The target is an EndoU domain-containing protein from Ruminococcus.

Target sequence: MENKILEGERVGSSNRIKGGHSPKINDANPKYSVEVQQTFPDGTKKIKFITEFPDGNVSKIKTSTIFPDNWSDAKIIDSIKQVGDGVPIGKRIADNSYLYRDIIDGVQIEVIKQGNNVIAGYPTGGGTTGLPTGFTSK

Starting minibinder sequence: NKKKKLSNKEIEEEFLDQLKRYSRRFAFLTDMLEDEESDPNGDKDDIEFLKISIEKLKERMKRERKAYKKFLERVEKEELQ

This is the structural model for those sequences.
């Protein structure tokens, strides 16, 4: 789970990526090519990136919002756990997951949990008031 | 630091491996760009991203080749001692 949130995870045999929200996703690591599409007032950034997988294949282009550059991996994961310990604001019946949203140090974070299992955690870029697809009010 | 304990042979293999990975990536990116450019519904933002990515990769390959040449010169100098 932490690797999916931070670095991102290859989806099965495809070259698609799920997750990938760490500010360590940048051109300093030679496996990446990254372009910033938008910088938000809270310090998060919308990026496009590709990564090279260990087998030498290249990912499809992933669009993702990354946490601020000065957030450590530990701070990211701790913040996601903190948001996921709150009161859910939505439920997705299709997979029995719950949506959480809160602001930690100025960054709006959404967390999705199945039971106690965090399946997603990411910054929104700020100002989100609606529910993602598939979620209804809780 | 792992690099402090690598042999000259292992260091050379890392250079050659990285250059091979860059060449393979260049082929992937070129194919992705050709596919997107030939698509009537191609995404202009993705086309621009791929073009920029290819140019950055060319610069990385150039720097890696320079570093490899410098490494070979250092090894040759050590072997003359």

All structures and binding outcomes here are computed predictions, and none has been checked by experiment.

The first candidate makes the replacement F28V in the binder's first helix, where Phe28 rests against the target's loop residues Asn57 and Val58. Predicted binding verdict: improved. Val28 touches only target Val58, while binder Arg24 and Arg25 gain hydrogen bonds to target Gly56, Tyr32 and Ser33. Binder Leu29, Ser53 and Lys56 give up some contact. The smaller side chain may let the helix settle where its arginines bond more readily. This candidate becomes the reference, the running best on which further replacements are made.

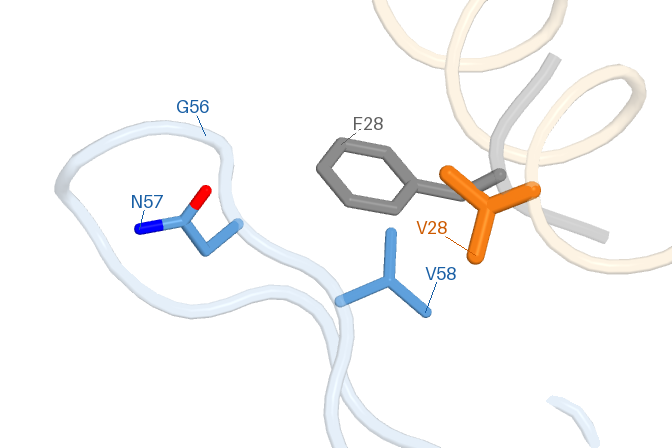
F28V beside target Gly56, Asn57 and Val58, with the old side chain gray, the new one orange and target residues blue. In every panel, a dashed line is a polar contact in that particular model; the description keeps to bonds found in a majority of the models.

Next, L29M and L57I are examined together. Binder Leu29, in the first helix, only grazes target Ser33 and Ile50, and Leu57, in the second, has no stable contact with the target. Predicted binding is enhanced by the pair. Met29 now lies against target Ile50, as do binder Arg25 and Met32, while Ile57 makes no lasting contact. Flexible methionine plausibly fits this hydrophobic strand residue better, though the two replacements are not separated. Both join F28V in the new reference.

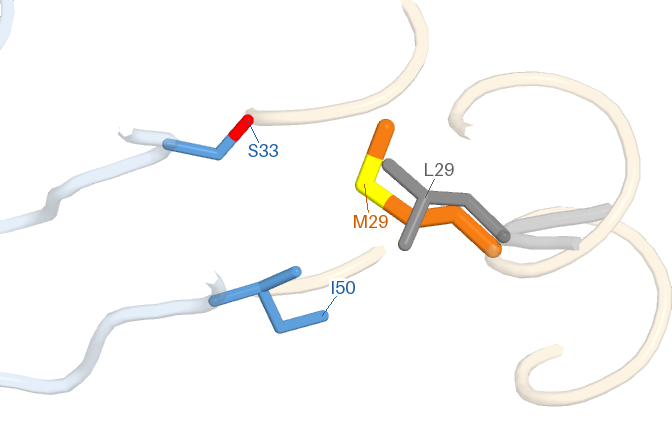
L29M with target Ser33 and Ile50.

A27E and D45E alter binder Ala27, a first-helix residue with no lasting target contact, and Asp45, which brushes target Gln37 and Lys48 from the second helix. The variant is predicted to be about as able to bind as the reference, which stays. Glu27 finds no partner, and Glu45 adds only a faint contact with target Lys46. Binder Arg24 loses some contact with target Gly56. Both sites seem too peripheral for these replacements to matter.

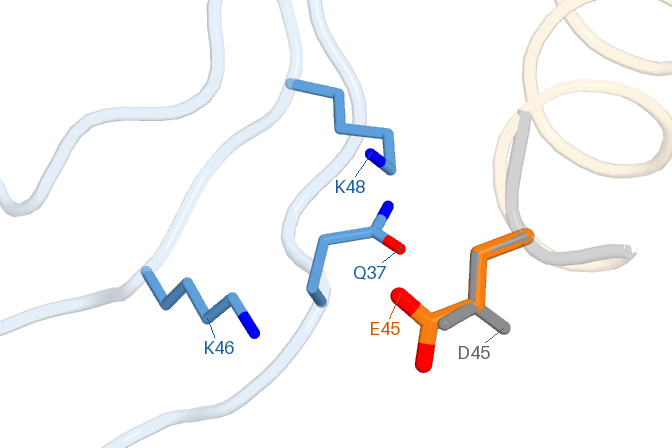
D45E near target Gln37, Lys46 and Lys48.

Another candidate pairs D45E, at the same lightly touching site, with P40K in the binder's connecting loop, where Pro40 does not engage the target. Were the binder to take on both, the expected result would be little change in binding. Lys40 forms no stable contact, and Glu45 again just skims target Gln37, Lys46 and Lys48. Lengthening the acid apparently secures no firm salt bridge. Neither replacement is kept.

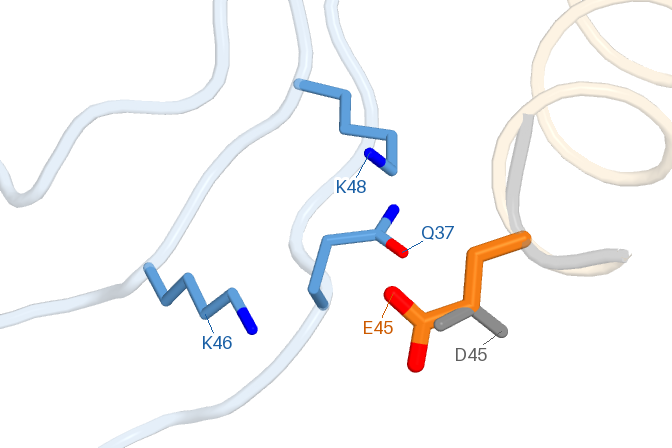
D45E alongside target Gln37, Lys46 and Lys48.

R21W replaces a first-helix arginine that forms a salt bridge with target Glu52. Computed binding verdict: worsened. Trp21 leans on target Glu52 and Gly56, and binder Arg60 gains a hydrogen bond to the backbone of target Pro30, but the salt bridge is gone. A broad aromatic surface seems a poor substitute for positive charge beside this acid.

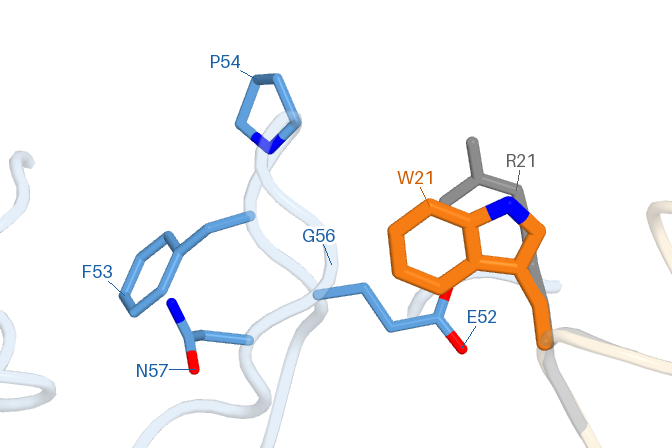
R21W among target Glu52, Phe53, Pro54, Gly56 and Asn57.

Here R21N and F49M are examined. Binder Arg21 pairs with target Glu52, while binder Phe49, in the second helix, covers the target's Ser33, Val34, Glu35, Lys48, Phe49, Ile50 and Ile61. Predicted binding is greatly diminished. Asn21 offers target Glu52 a neutral hydrogen bond, and Met49 retains the patch except for Val34. Binder Arg24 loses its hydrogen bond to target Gly56, and Arg25 loses packing against target Ile50 and Glu52. Removing both a charge and a flat ring may loosen both helices, but their shares are unknown.

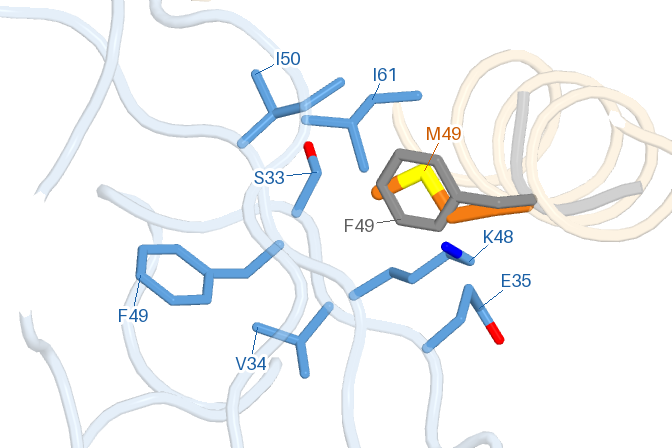
F49M over the target's Ser33, Val34, Glu35, Lys48, Phe49, Ile50 and Ile61.

L19I changes a first-helix leucine that has no persistent contact with the target. The variant is predicted to leave the binder about as able to bind. Ile19 does not engage the target either, so this exchange of similar hydrophobic residues probably goes unnoticed at the interface. The reference keeps Leu19.

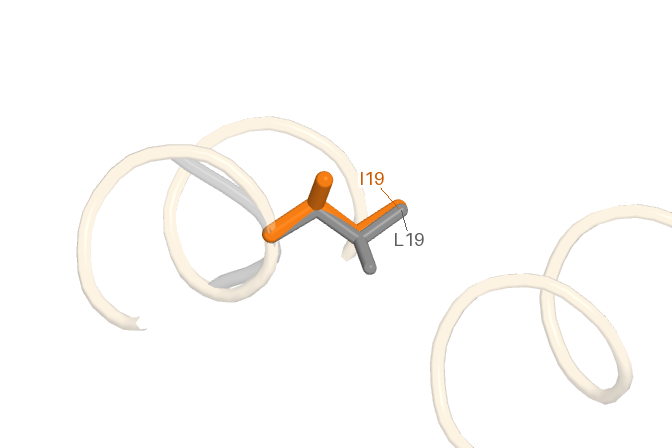
L19I, with no target residue close enough to draw.

K70E reverses a charge late in the binder's second helix, where Lys70 has no target partner. Were the binder to adopt it, the modelled result would be essentially no change in binding. Glu70 also lacks a partner, suggesting that charge this far from the interface matters little. It is not carried forward.

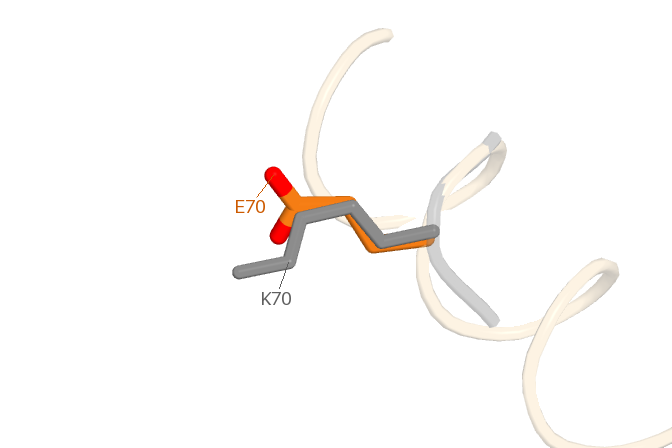
K70E, with no target residue within drawing range.

K56D and R60E reverse two charges in the second helix. Binder Lys56 forms salt bridges with target Asp27 and Glu35. Binder Arg60 also pairs with Asp27, and hydrogen-bonds to the target backbone at Asp27 and Tyr32. Predicted binding verdict: much worse. No reliable bound arrangement emerges, so new contacts cannot be described. Setting two acids against an acidic patch probably turns attraction into repulsion.

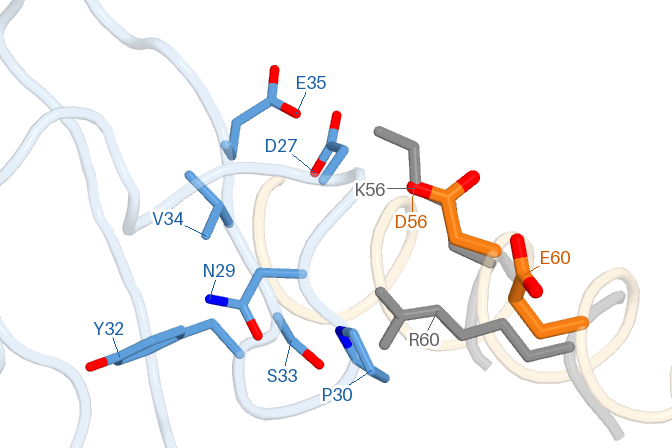
R60E and K56D with target Asp27, Asn29, Pro30, Tyr32, Ser33, Val34 and Glu35.

The next candidate combines Y22T and I52L. Binder Tyr22, in the first helix, rests on target Pro30, and Ile52, in the second, lies against target Glu35. Binding is predicted to be diminished by the pair. Leu52 keeps its contact, but Thr22 has none. Binder Arg60 trades its bonds to target Asp27 for contacts with Pro30, and binder Arg25 loses touch with target Ile50. Losing the ring against proline is a plausible cause, although a contribution from I52L cannot be excluded.

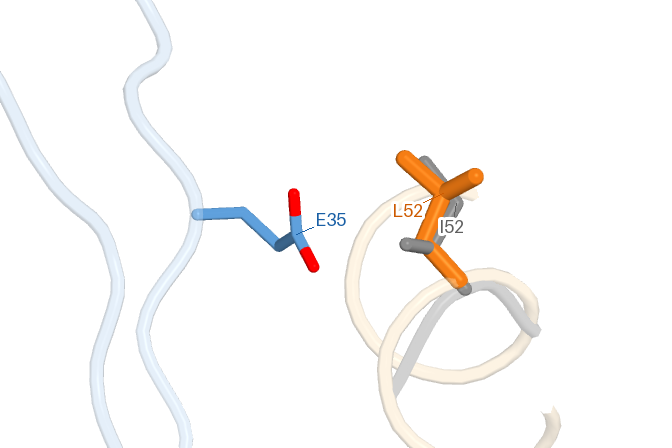
I52L next to target Glu35.

R60T alone replaces the binder arginine that bonds to the target's Asp27 side chain and to its backbone at Asp27 and Tyr32. The variant is expected to be less able to bind. Thr60 makes no lasting contact, and binder Arg25 loses packing against target Glu52. Threonine can form hydrogen bonds, but it is uncharged and probably too short to reach these partners.

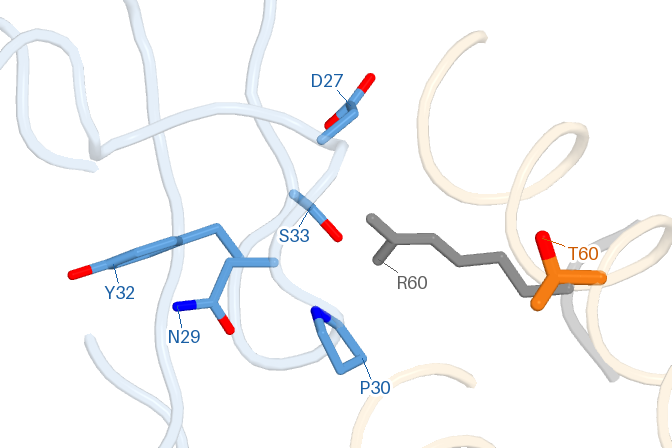
R60T facing target Asp27, Asn29, Pro30, Tyr32 and Ser33.

R60V puts a small hydrophobic residue in place of the same link to target Asp27 and Tyr32. Were the binder to take it on, the predicted result would be weaker binding. Val60 likewise fails to engage the target. With polar and nonpolar short side chains both falling behind, arginine's reach, charge and hydrogen-bond donors appear to be what count, and Arg60 stays.

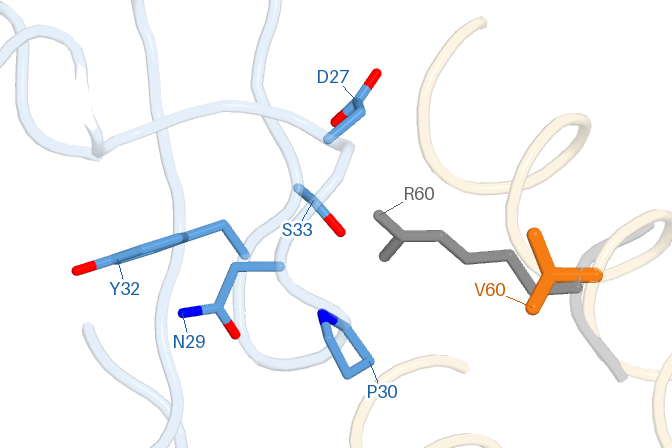
R60V facing target Asp27, Asn29, Pro30, Tyr32 and Ser33.

Y22D and L50E introduce acids at binder Tyr22, which touches target Pro30, and at Leu50, which meets target Ile61 from the second helix. Computed binding verdict: much worse. The complex cannot be modelled with confidence. Both original partners are nonpolar, so each carboxylate would probably pay for shedding water without gaining a countercharge. Either replacement, or both, could be responsible.

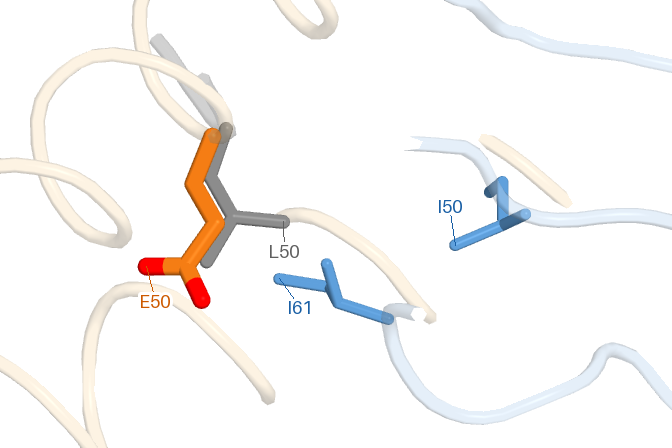
L50E near target Ile50 and Ile61.

Here Y22F is examined, removing only the hydroxyl from the binder ring that sits on target Pro30. Predicted binding is essentially unaffected. Phe22 keeps that contact. Binder Gln18 also reaches Pro30, and binder Arg25 and Arg60 add hydrogen bonds to the backbone of target Lys31 and Asn29, respectively, without a clear benefit. The ring seems to be the useful part of this side chain. The reference retains Tyr22.

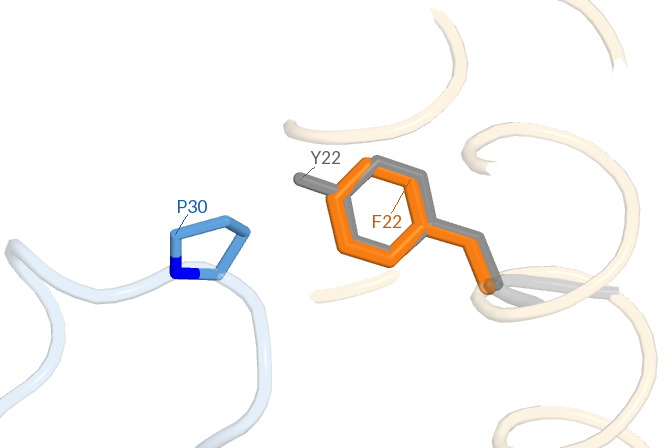
Y22F against target Pro30.

F49E and L50G change neighbors in the second helix. Binder Phe49 spans the target's strands around Ser33 and Ile50, and both it and binder Leu50 touch target Ile61. The variant is predicted to be far less able to bind, and no dependable placement on the target is found. The pair strips away hydrophobic surface, puts an acid near target Glu35 and adds a helix-weakening glycine, any of which could contribute.

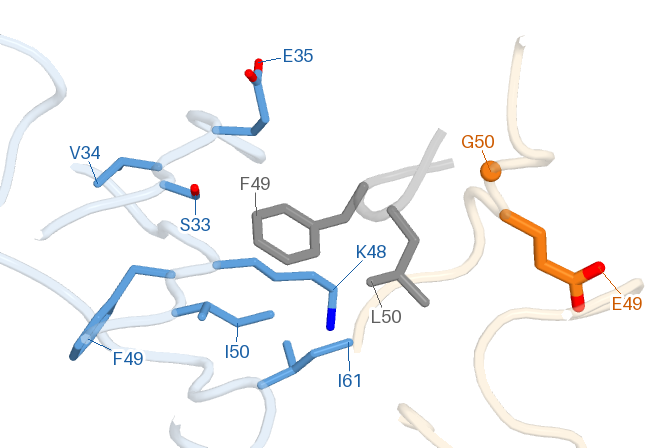
F49E and L50G laid onto the reference pose, with the target's Ser33, Val34, Glu35, Lys48, Phe49, Ile50 and Ile61.

R21E and R24N replace two first-helix arginines. Binder Arg21 pairs with target Glu52, while Arg24 lies against target Gly56 and hydrogen-bonds to its backbone. Were the binder to take on both, the expected result would be a decline in binding. Asn24 preserves the hydrogen bond, but Glu21 brings a like charge close to Glu52. Binder Arg25 gains a backbone bond to target Lys31 while losing contacts with Tyr32, Glu52 and Val58. Repulsion between the acids is a likely contributor.

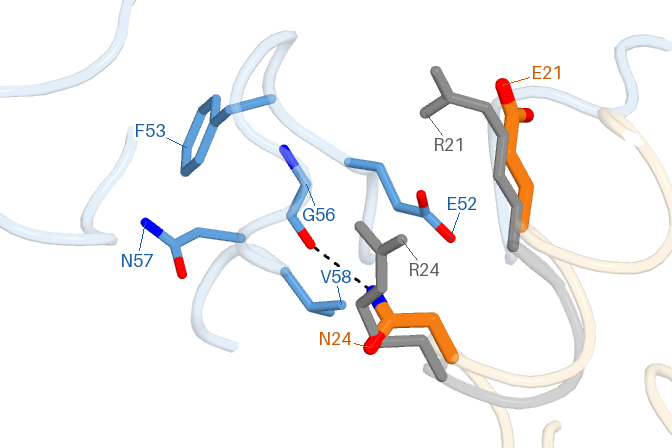
R24N and R21E with target Glu52, Phe53, Gly56, Asn57 and Val58.

R24N is then tried alone, at the binder arginine that touches and hydrogen-bonds to target Gly56. Predicted binding verdict: steady. Asn24 keeps the backbone bond while giving up the packing, so a neutral donor seems sufficient here. This points to R21E as the main cause of the preceding decline. The reference is unchanged.

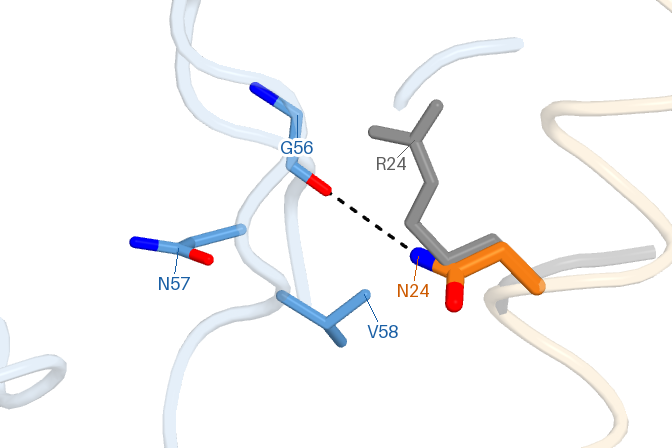
R24N beside target Gly56, Asn57 and Val58.

Here R25Q and R60D are examined. From the first helix, binder Arg25 forms a salt bridge with target Glu52, hydrogen-bonds to Ser33 and the backbone of Pro30 and Tyr32, and touches Lys31, Ile50 and Val58. Binder Arg60 bonds to target Asp27 and Tyr32. Predicted binding is sharply diminished, with no trustworthy model of the complex. Glutamine probably cannot sustain the Arg25 network, and Asp60 would face another acid. Since replacing Arg60 is costly alone, the share of R25Q is uncertain.

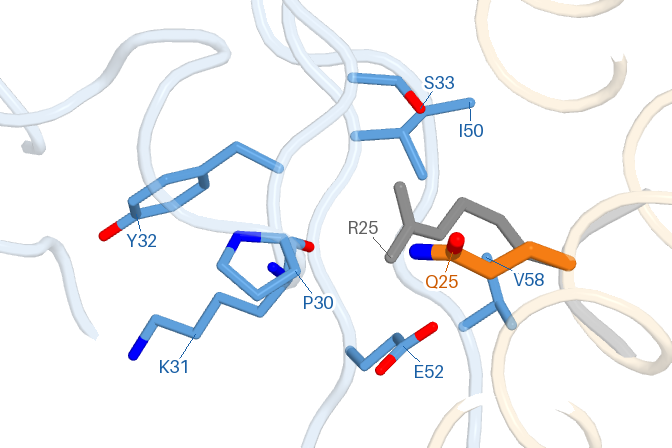
R25Q laid onto the reference pose, with target Pro30, Lys31, Tyr32, Ser33, Ile50, Glu52 and Val58.

R21N and S38A change binder Arg21, the partner of target Glu52, and Ser38, which ends the first helix without a stable target contact. The variant is predicted to be less able to bind. Asn21 hydrogen-bonds to Glu52, and Ala38 remains unengaged. Binder Arg24 picks up a salt bridge with that target acid, but Arg25 loses its own. The missing charge at position 21 is the likelier cause, consistent with every other replacement there.

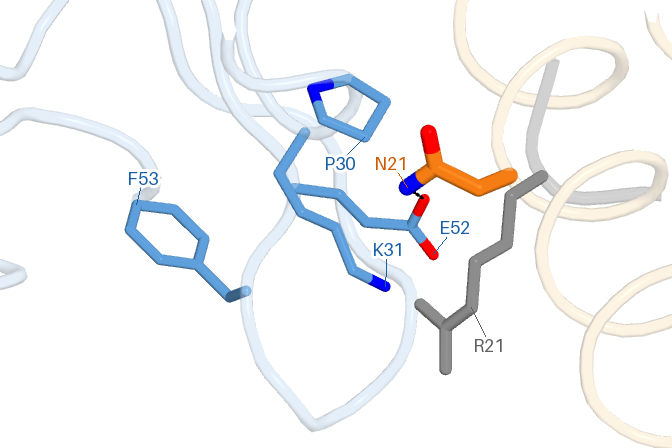
R21N among target Pro30, Lys31, Glu52 and Phe53.

The best design overall is the reference carrying F28V, L29M and L57I. It is predicted to bind far better than the starting minibinder, and its interface is modelled with confidence.

Final sequence: NKKKKLSNKEIEEEFLDQLKRYSRRFAVMTDMLEDEESDPNGDKDDIEFLKISIEKIKERMKRERKAYKKFLERVEKEELQ

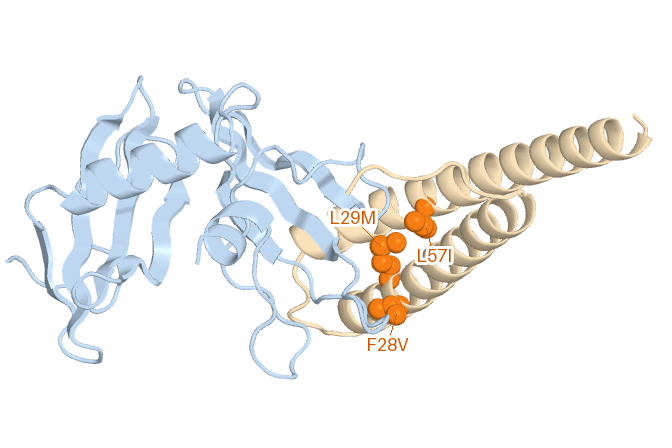
The final complex, with the target pale blue, the binder pale orange and the side chains that differ from the start as orange spheres.

For this target, the predictions favor long, positively charged binder side chains facing its acids: Arg21 and Arg25 at target Glu52, and Lys56 and Arg60 around target Asp27 and Glu35. The arginines at 25 and 60 also bond to the target's backbone. Single replacements support Arg21 and Arg60, while the case for Arg25 and Lys56 rests on their contacts and on paired replacements. Binder Asp46 supplies an opposite charge to target Lys48 but is never varied.

Between these charges, the predictions favor nonpolar contact: binder Phe49 across the target's strands, Leu50 against target Ile61, Met29 and Met32 against target Ile50, and compact Val28 against target Val58. Binder position 22 accepts either tyrosine or phenylalanine over target Pro30, and position 24 manages with a neutral hydrogen-bond donor. The replacements tried at binder positions 19, 27, 40, 45 and 70 make little predicted difference. The changes to avoid are neutral residues at binder positions 21 and 60, acids facing the target's acids, and charged or very small residues in place of the hydrophobic contacts.